How does a binder grip a surface that mixes exposed hydrophobic side chains with charges of both signs? Covering the oily parts is favorable, but any charge buried along the way needs a partner to replace the water it loses. That is the problem posed by this site on a bacterial DUF6883 domain-containing protein. Every structure and binding effect here is a computer prediction, not a measurement.

Target sequence: MKLPNAHLAVVEREKITGYLLNTEHLYGASKARFFSQFGFRSTDWETMVQALREHGQHYEVSRTRETFFGPRFEVDGELNTPDGRAPRVRTVWQLDHGEVAPRLITAYPYRG

Starting nanobody: QVQLQESGGGLVQAGGSLRLSCAASGINFKLYLLAWYRQTPGKQRERIAIIGYRNRAIYVDSVKGRFTISRDDAKNTMYLQMNSLIPEDTAVYYCNLIDEALGVLGQFWGRGTQVTVSS

Predicted complex (target, then binder):
Amino acid sequence: MKLPNAHLAVVEREKITGYLLNTEHLYGASKARFFSQFGFRSTDWETMVQALREHGQHYEVSRTRETFFGPRFEVDGELNTPDGRAPRVRTVWQLDHGEVAPRLITAYPYRG
Amino acid sequence: QVQLQESGGGLVQAGGSLRLSCAASGINFKLYLLAWYRQTPGKQRERIAIIGYRNRAIYVDSVKGRFTISRDDAKNTMYLQMNSLIPEDTAVYYCNLIDEALGVLGQFWGRGTQVTVSS
């Protein structure tokens, strides 16, 4: 199955600038270094938003699990990157109860 | 270094109200789920309220309608408004920050504040 309402998927700016590309994040610094080495930059956060939305739309859901706030969906596949190397990543999305658009929770390298 | 400090606990008569606060330093509240837990002697710590995306709050049945969780991300502060208190609400109350991506592996706890409700 595909991510529900994938065409509406949301990646918030703070998830990019405050976490996935934030080398000073308490838990996310290694993720930030990973994504930065493929050409993503905080000053052009929109490029990463688009790449993550395309990733979530293109591939099938590999795992679904329930949370108190709504179901989560894991999507595995190659991420389009500014340098063209297209590493394999997992994106994690949540469809919060009462919302129609899934939103990005996190992303990380994954070869599954 | 992340530090959480609860305040606002104390002794209150049944039927009364208290407002708890949890102030954080060394961390950005906006990226976290925020929760209040409580613990009575001899029992496991219980999550009573949690607030997340777009200020959506979920409560356990025993406090629903009486307690209100809220957050002020600009001040890095979370609140618990407790109304219509009953003696069964007597407990140590803890604030808890939960990294949405990491869950329990990315969480922080306050030291707790005592709430005592006399009959």

Numbering runs sequentially along each chain, not by an antibody scheme. At the outset, the nanobody's CDR1 loop meets target Glu14, Gly18 and Leu26. Binder Leu33, Ile50 and Ile58 gather around target Phe69, while binder Glu100, in CDR3, pairs with target Lys15 and Arg103. All mutations are in the binder, and each candidate is built from, and compared with, the best design so far.

## Candidate 1

What happens with valine in place of Tyr32, phenylalanine in place of Tyr53 and isoleucine in place of Leu102?

Prediction: Together they are predicted to weaken binding. Without its hydroxyl, residue 53 loses a hydrogen bond to target Glu12; it also leaves target Asp96. Val32 gives up a faint contact with target Leu26 and Tyr27, while Ile102 still meets the latter. No single mutation can be blamed.

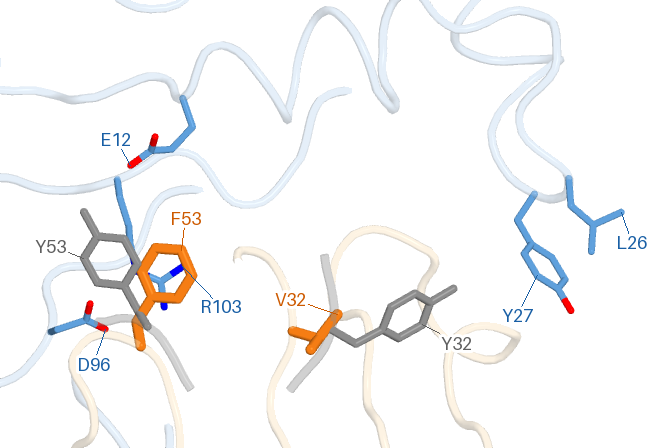
Phenylalanine in place of Tyr53 and valine in place of Tyr32, with old side chains gray, new ones orange, and target Glu12, Leu26, Tyr27, Asp96 and Arg103 blue. Each close-up shows one of several predicted models, with close polar atoms joined by dashes; the description keeps to bonds found in a majority of the models.

## Candidate 2

How about tryptophan in place of Ile50, arginine in place of Tyr53 and serine in place of Glu100?

Prediction: Binding is predicted to diminish sharply. The nanobody cannot be placed reliably, so only the old contacts offer clues. Serine cannot reproduce Glu100's salt bridges, and Arg53 would bring positive charge toward target Arg103.

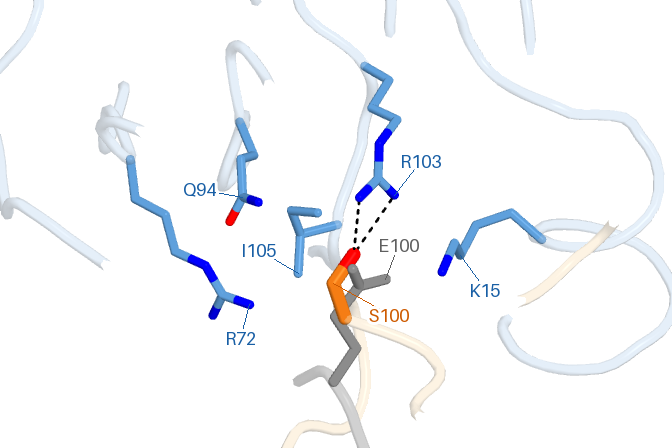
Serine in place of Glu100, beside target Lys15, Arg72 and Arg103.

## Candidate 3

What follows from aspartate in place of Tyr32, arginine in place of Ile50 and leucine in place of Ile58?

Prediction: This set is predicted to be very harmful, and its binding geometry is uncertain. Both isoleucines lie against target Phe69, so a charge in that hydrophobic cluster is one plausible cause.

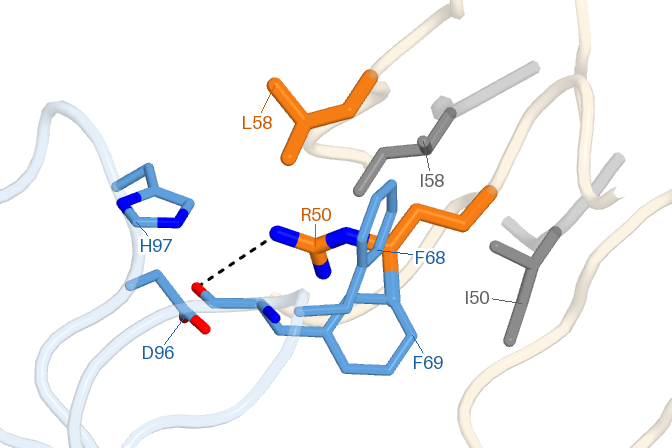
Arginine in place of Ile50 and leucine in place of Ile58, near target Phe68 and Phe69.

## Candidate 4

What do asparagine in place of Arg56, glutamate in place of Ile58 and glycine in place of Asp99 do?

Prediction: They are predicted to weaken binding greatly, leaving no trustworthy model of the complex. Arg56's hydrogen bond to the backbone of target His97 is at risk, and glutamate probably suits target Phe68 and Phe69 poorly. Glycine may also loosen CDR3.

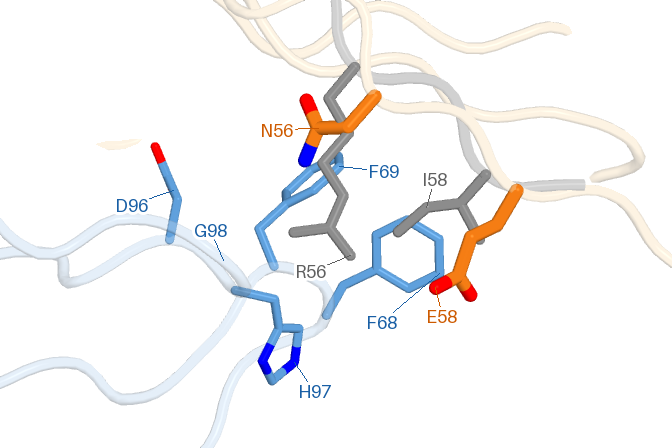
Asparagine in place of Arg56 and glutamate in place of Ile58, with target Phe68, Phe69 and His97.

## Candidate 5

What about asparagine in place of Leu31, alone?

Prediction: The mutation is predicted to diminish binding. Leucine rests against Glu14 and Gly18 on a target helix, whereas asparagine only grazes that glutamate. In this setting, the polar side chain apparently cannot replace the lost packing.

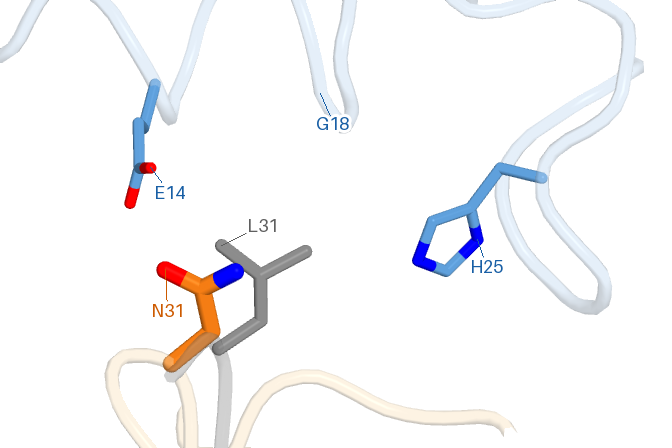
Asparagine in place of Leu31, beside target Glu14, Gly18 and His25.

## Candidate 6

How do glutamine in place of Ile50, valine in place of Asp99 and isoleucine in place of Leu105 fare?

Prediction: They are predicted to be strongly harmful, and the new contacts cannot be read with confidence. Binder Asp99 and Leu105 only skim the target, so suspicion falls on polar glutamine beside target Phe69, though nothing isolates it.

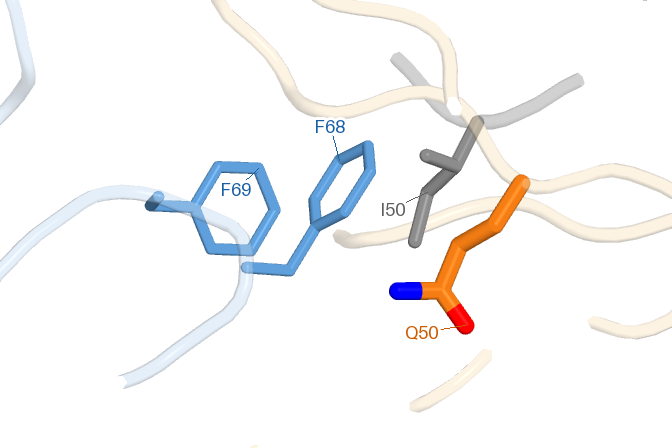
Glutamine in place of Ile50, near target Phe68 and Phe69.

## Candidate 7

What comes of phenylalanine in place of Gly52 and leucine in place of Arg54?

Prediction: The pair is predicted to weaken binding severely, with no dependable docking arrangement. Gly52 sits close to target Phe69 and may have no room for a ring. Leucine also cannot keep Arg54's salt bridge to target Glu99.

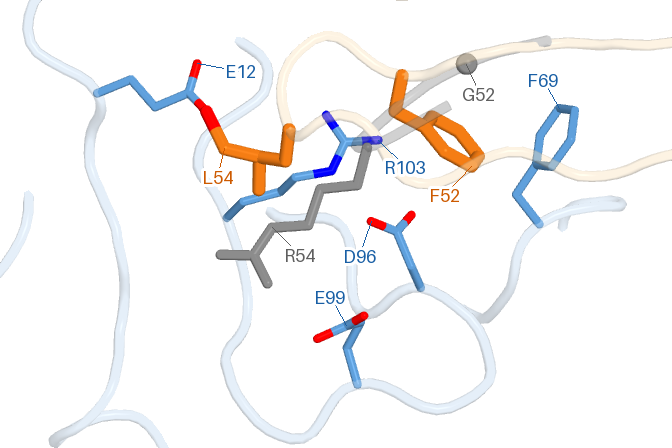
Phenylalanine in place of Gly52 and leucine in place of Arg54, with target Phe69, Asp96 and Glu99.

## Candidate 8

What is the effect of methionine in place of Ile51 and phenylalanine in place of Tyr53?

Prediction: These are predicted to be harmless, but bring no gain and are not kept. Residue 51 remains marginal to the interface. Phe53 loses the hydrogen bond to target Glu12 yet lies against target Asp96, Glu99 and Arg103, suggesting that the hydroxyl is dispensable.

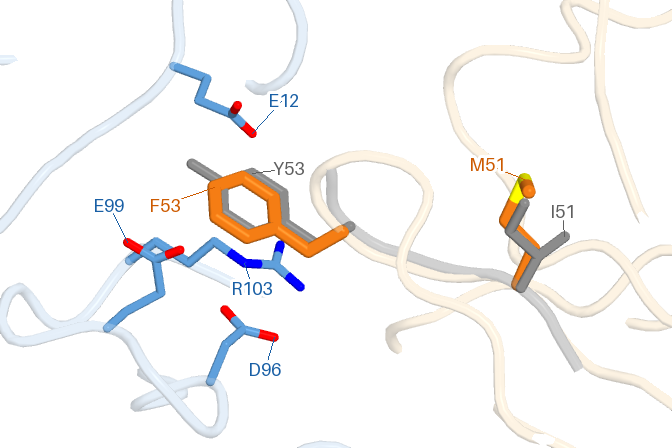
Phenylalanine in place of Tyr53 and methionine in place of Ile51, with target Glu12, Asp96, Glu99 and Arg103.

## Candidate 9

How does binding respond to phenylalanine in place of Ile58 and glutamate in place of Leu97?

Prediction: Binding is predicted to strengthen, and both mutations are carried forward. Phe58 loses isoleucine's contact with target Phe68 but offers target Phe69 an aromatic partner. Glu97 just reaches target Leu26 and Tyr27, where leucine has no lasting contact, and binder Tyr32 settles against target His25 and Tyr27. Either mutation could be responsible.

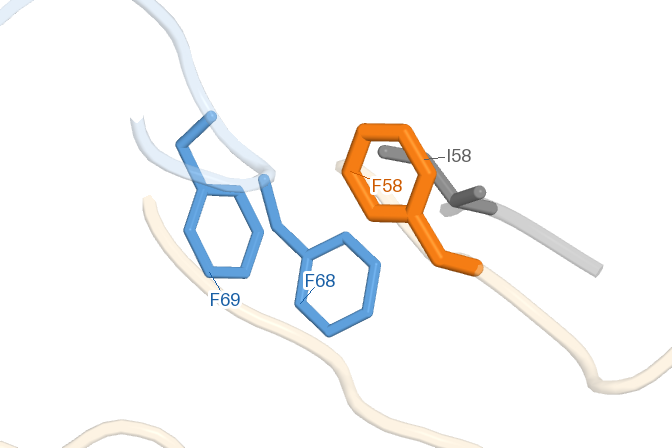
Phenylalanine in place of Ile58, beside target Phe68 and Phe69.

## Candidate 10

What happens with phenylalanine in place of Leu31 and glycine in place of Leu33?

Prediction: The combination is predicted to diminish binding greatly. Phe31 trades contact with target Glu14 for a backbone hydrogen bond to target His25. Gly33 loses leucine's contact with target Phe69, possibly leaving a cavity and a more flexible backbone.

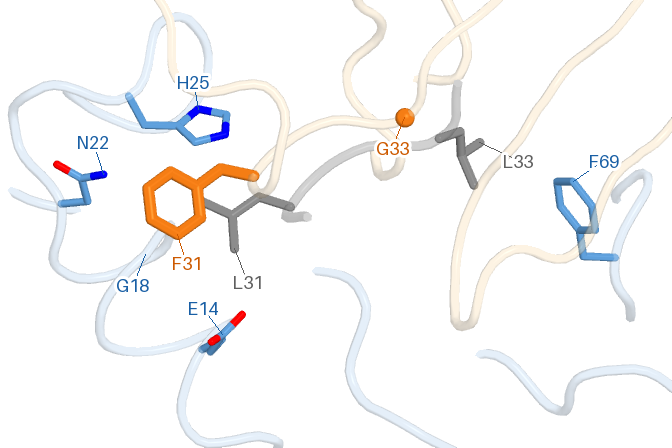
Phenylalanine in place of Leu31 and glycine in place of Leu33, with target Glu14, Gly18, His25 and Phe69.

## Candidate 11

And histidine in place of Leu33, alanine in place of Arg54 and threonine in place of Glu97?

Prediction: This trio is predicted to be harmful. His33 still meets target Phe69, but Ala54 forfeits the salt bridge to target Glu99. Thr97 falls out of contact, and binder Tyr32 slips off target His25 and Tyr27. These losses may add up.

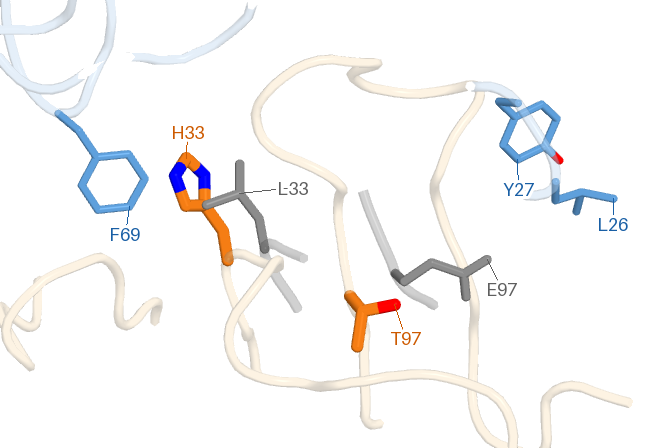
Histidine in place of Leu33 and threonine in place of Glu97, with target Leu26, Tyr27 and Phe69.

## Candidate 12

What results from leucine in place of Ile50, aspartate in place of Gly103 and alanine in place of Leu105?

Prediction: They are predicted to boost binding, and all three join the best design so far. Leu50 preserves hydrophobic contact with target Phe69. Asp103 newly brushes target Thr67, Phe69 and Arg72, whose positive charge may attract it. Yet residue 105 loses a backbone hydrogen bond to target Tyr27, and binder Lys30 its salt bridge to target Glu14, so the contacts do not clearly explain the gain.

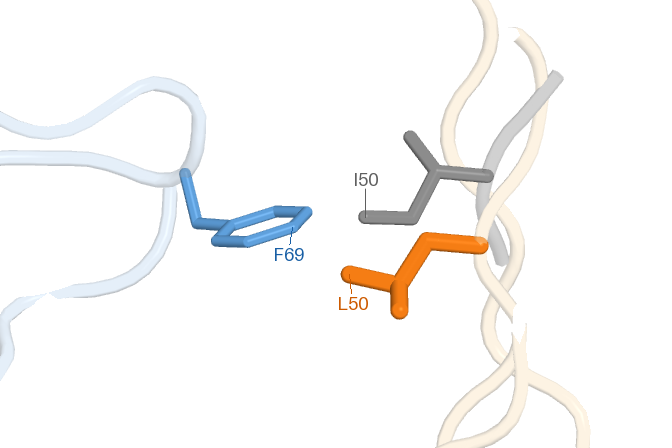
Leucine in place of Ile50, beside target Phe69.

## Candidate 13

What does aspartate in place of Glu100 do?

Prediction: It is predicted to weaken binding drastically. Aspartate keeps the salt bridges to target Lys15 and Arg103 and adds another to target Arg72, so lost contacts are not the explanation. Being one carbon shorter, it may reach these partners only with strained geometry.

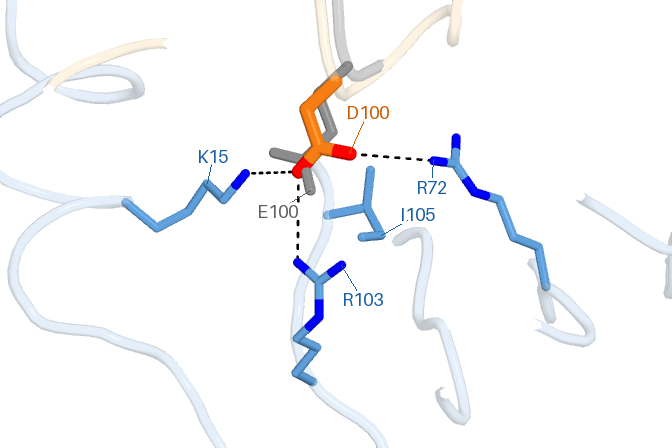
Aspartate in place of Glu100, among target Lys15, Arg72, Arg103 and Ile105.

## Candidate 14

How about isoleucine in place of Asp99 and arginine in place of Ala101?

Prediction: These mutations are predicted to be very harmful. Both positions keep their contacts, and Arg101 also reaches target Tyr108. However, binder Glu97 and Phe108 leave target Leu26, and binder Gln107 loses its backbone hydrogen bond to target Tyr27. The cost may lie in a shifted CDR3.

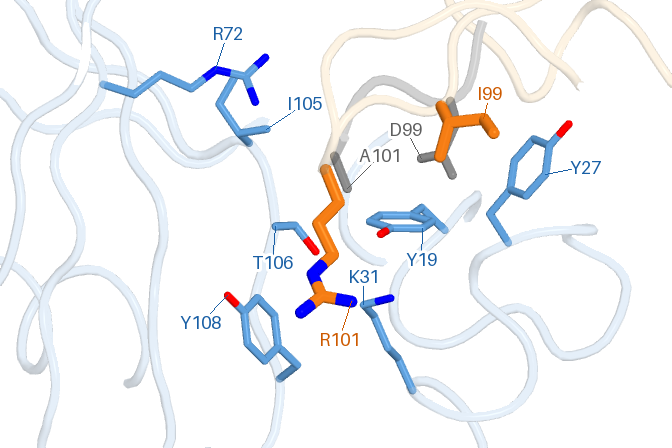
Arginine in place of Ala101 and isoleucine in place of Asp99, with target Tyr27, Arg72, Thr106 and Tyr108.

## Candidate 15

What does asparagine in place of Leu31 do in the best design so far?

Prediction: It is predicted to leave binding about unchanged and is not kept. Here leucine and asparagine both touch target Gly18 and hydrogen-bond through their backbone to target His25. Unlike in candidate 5, the position loses no contact, which may explain the tolerance.

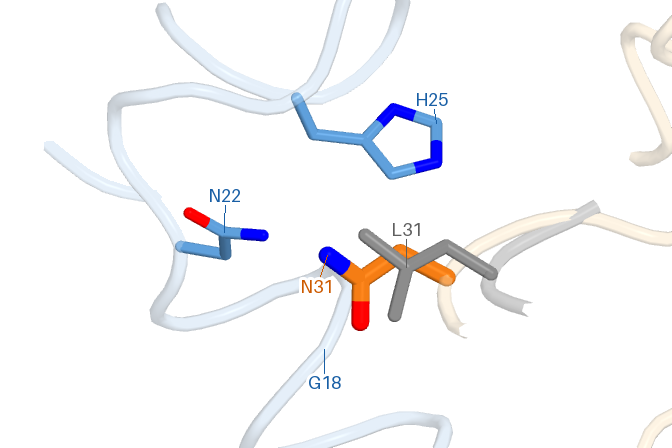
Asparagine in place of Leu31, near target Gly18, Asn22 and His25.

## Candidate 16

What follows from threonine in place of Tyr32, phenylalanine in place of Gln107 and valine in place of Phe108?

Prediction: Binding is predicted to diminish steeply. Tyr32 spans target His25, Leu26 and Tyr27 and hydrogen-bonds to that loop's backbone; threonine does neither. Val108 loses target Leu26, and Phe107 exchanges a backbone hydrogen bond to target Tyr27 for packing. The smaller residues probably leave this loop uncovered.

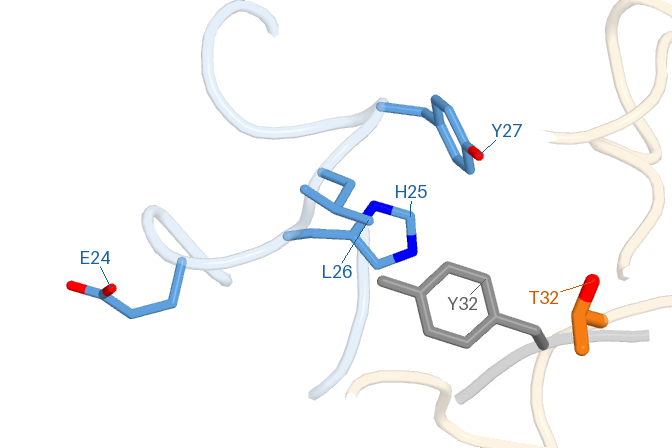
Threonine in place of Tyr32, beside target His25, Leu26 and Tyr27.

## Candidate 17

What about isoleucine in place of Leu102, alone?

Prediction: The mutation is predicted to be helpful and is kept. Neither side chain holds a lasting target contact, so the effect seems indirect: binder Leu31 gains packing against target Glu14 and His25, and binder Leu33 returns to target Phe69. Isoleucine branches nearer the backbone and may alter the loop's shape. In candidate 1, other mutations or different surroundings may mask this benefit.

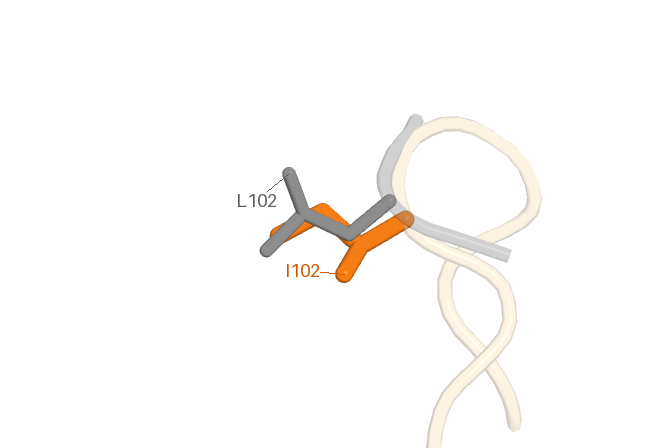
Isoleucine in place of Leu102, with no target residue near enough to show.

## What this target wants

Candidate 17 is the best design overall, predicted to bind far better than the start. It carries Leu50, Phe58, Glu97, Ile102, Asp103 and Ala105.

Final sequence: QVQLQESGGGLVQAGGSLRLSCAASGINFKLYLLAWYRQTPGKQRERIALIGYRNRAFYVDSVKGRFTISRDDAKNTMYLQMNSLIPEDTAVYYCNEIDEAIDVAGQFWGRGTQVTVSS

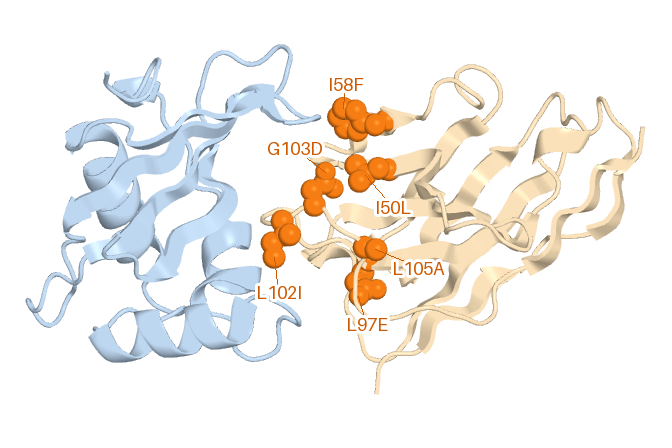
The final complex, with the target pale blue, the binder pale orange and the mutated side chains as orange spheres.

The predictions favor a binder that serves three patches. Around target Phe68 and Phe69, they favor hydrophobic side chains such as binder Leu33, Leu50 and Phe58. Along target His25 to Tyr27, they favor the rings of binder Tyr32 and Phe108, supported by Glu97. The charged patch calls for complementary partners: binder Glu100 for target Lys15 and Arg103, and binder Arg54 and Arg56 for target Glu99, with an aromatic ring at binder position 53.

They argue against shortening binder Glu100, even with its charge intact. Less directly, since the mutations come in groups, they disfavor polar or charged residues at binder positions 50 and 58, small ones at 32, 33 and 108, and bulky ones at 52 and 101.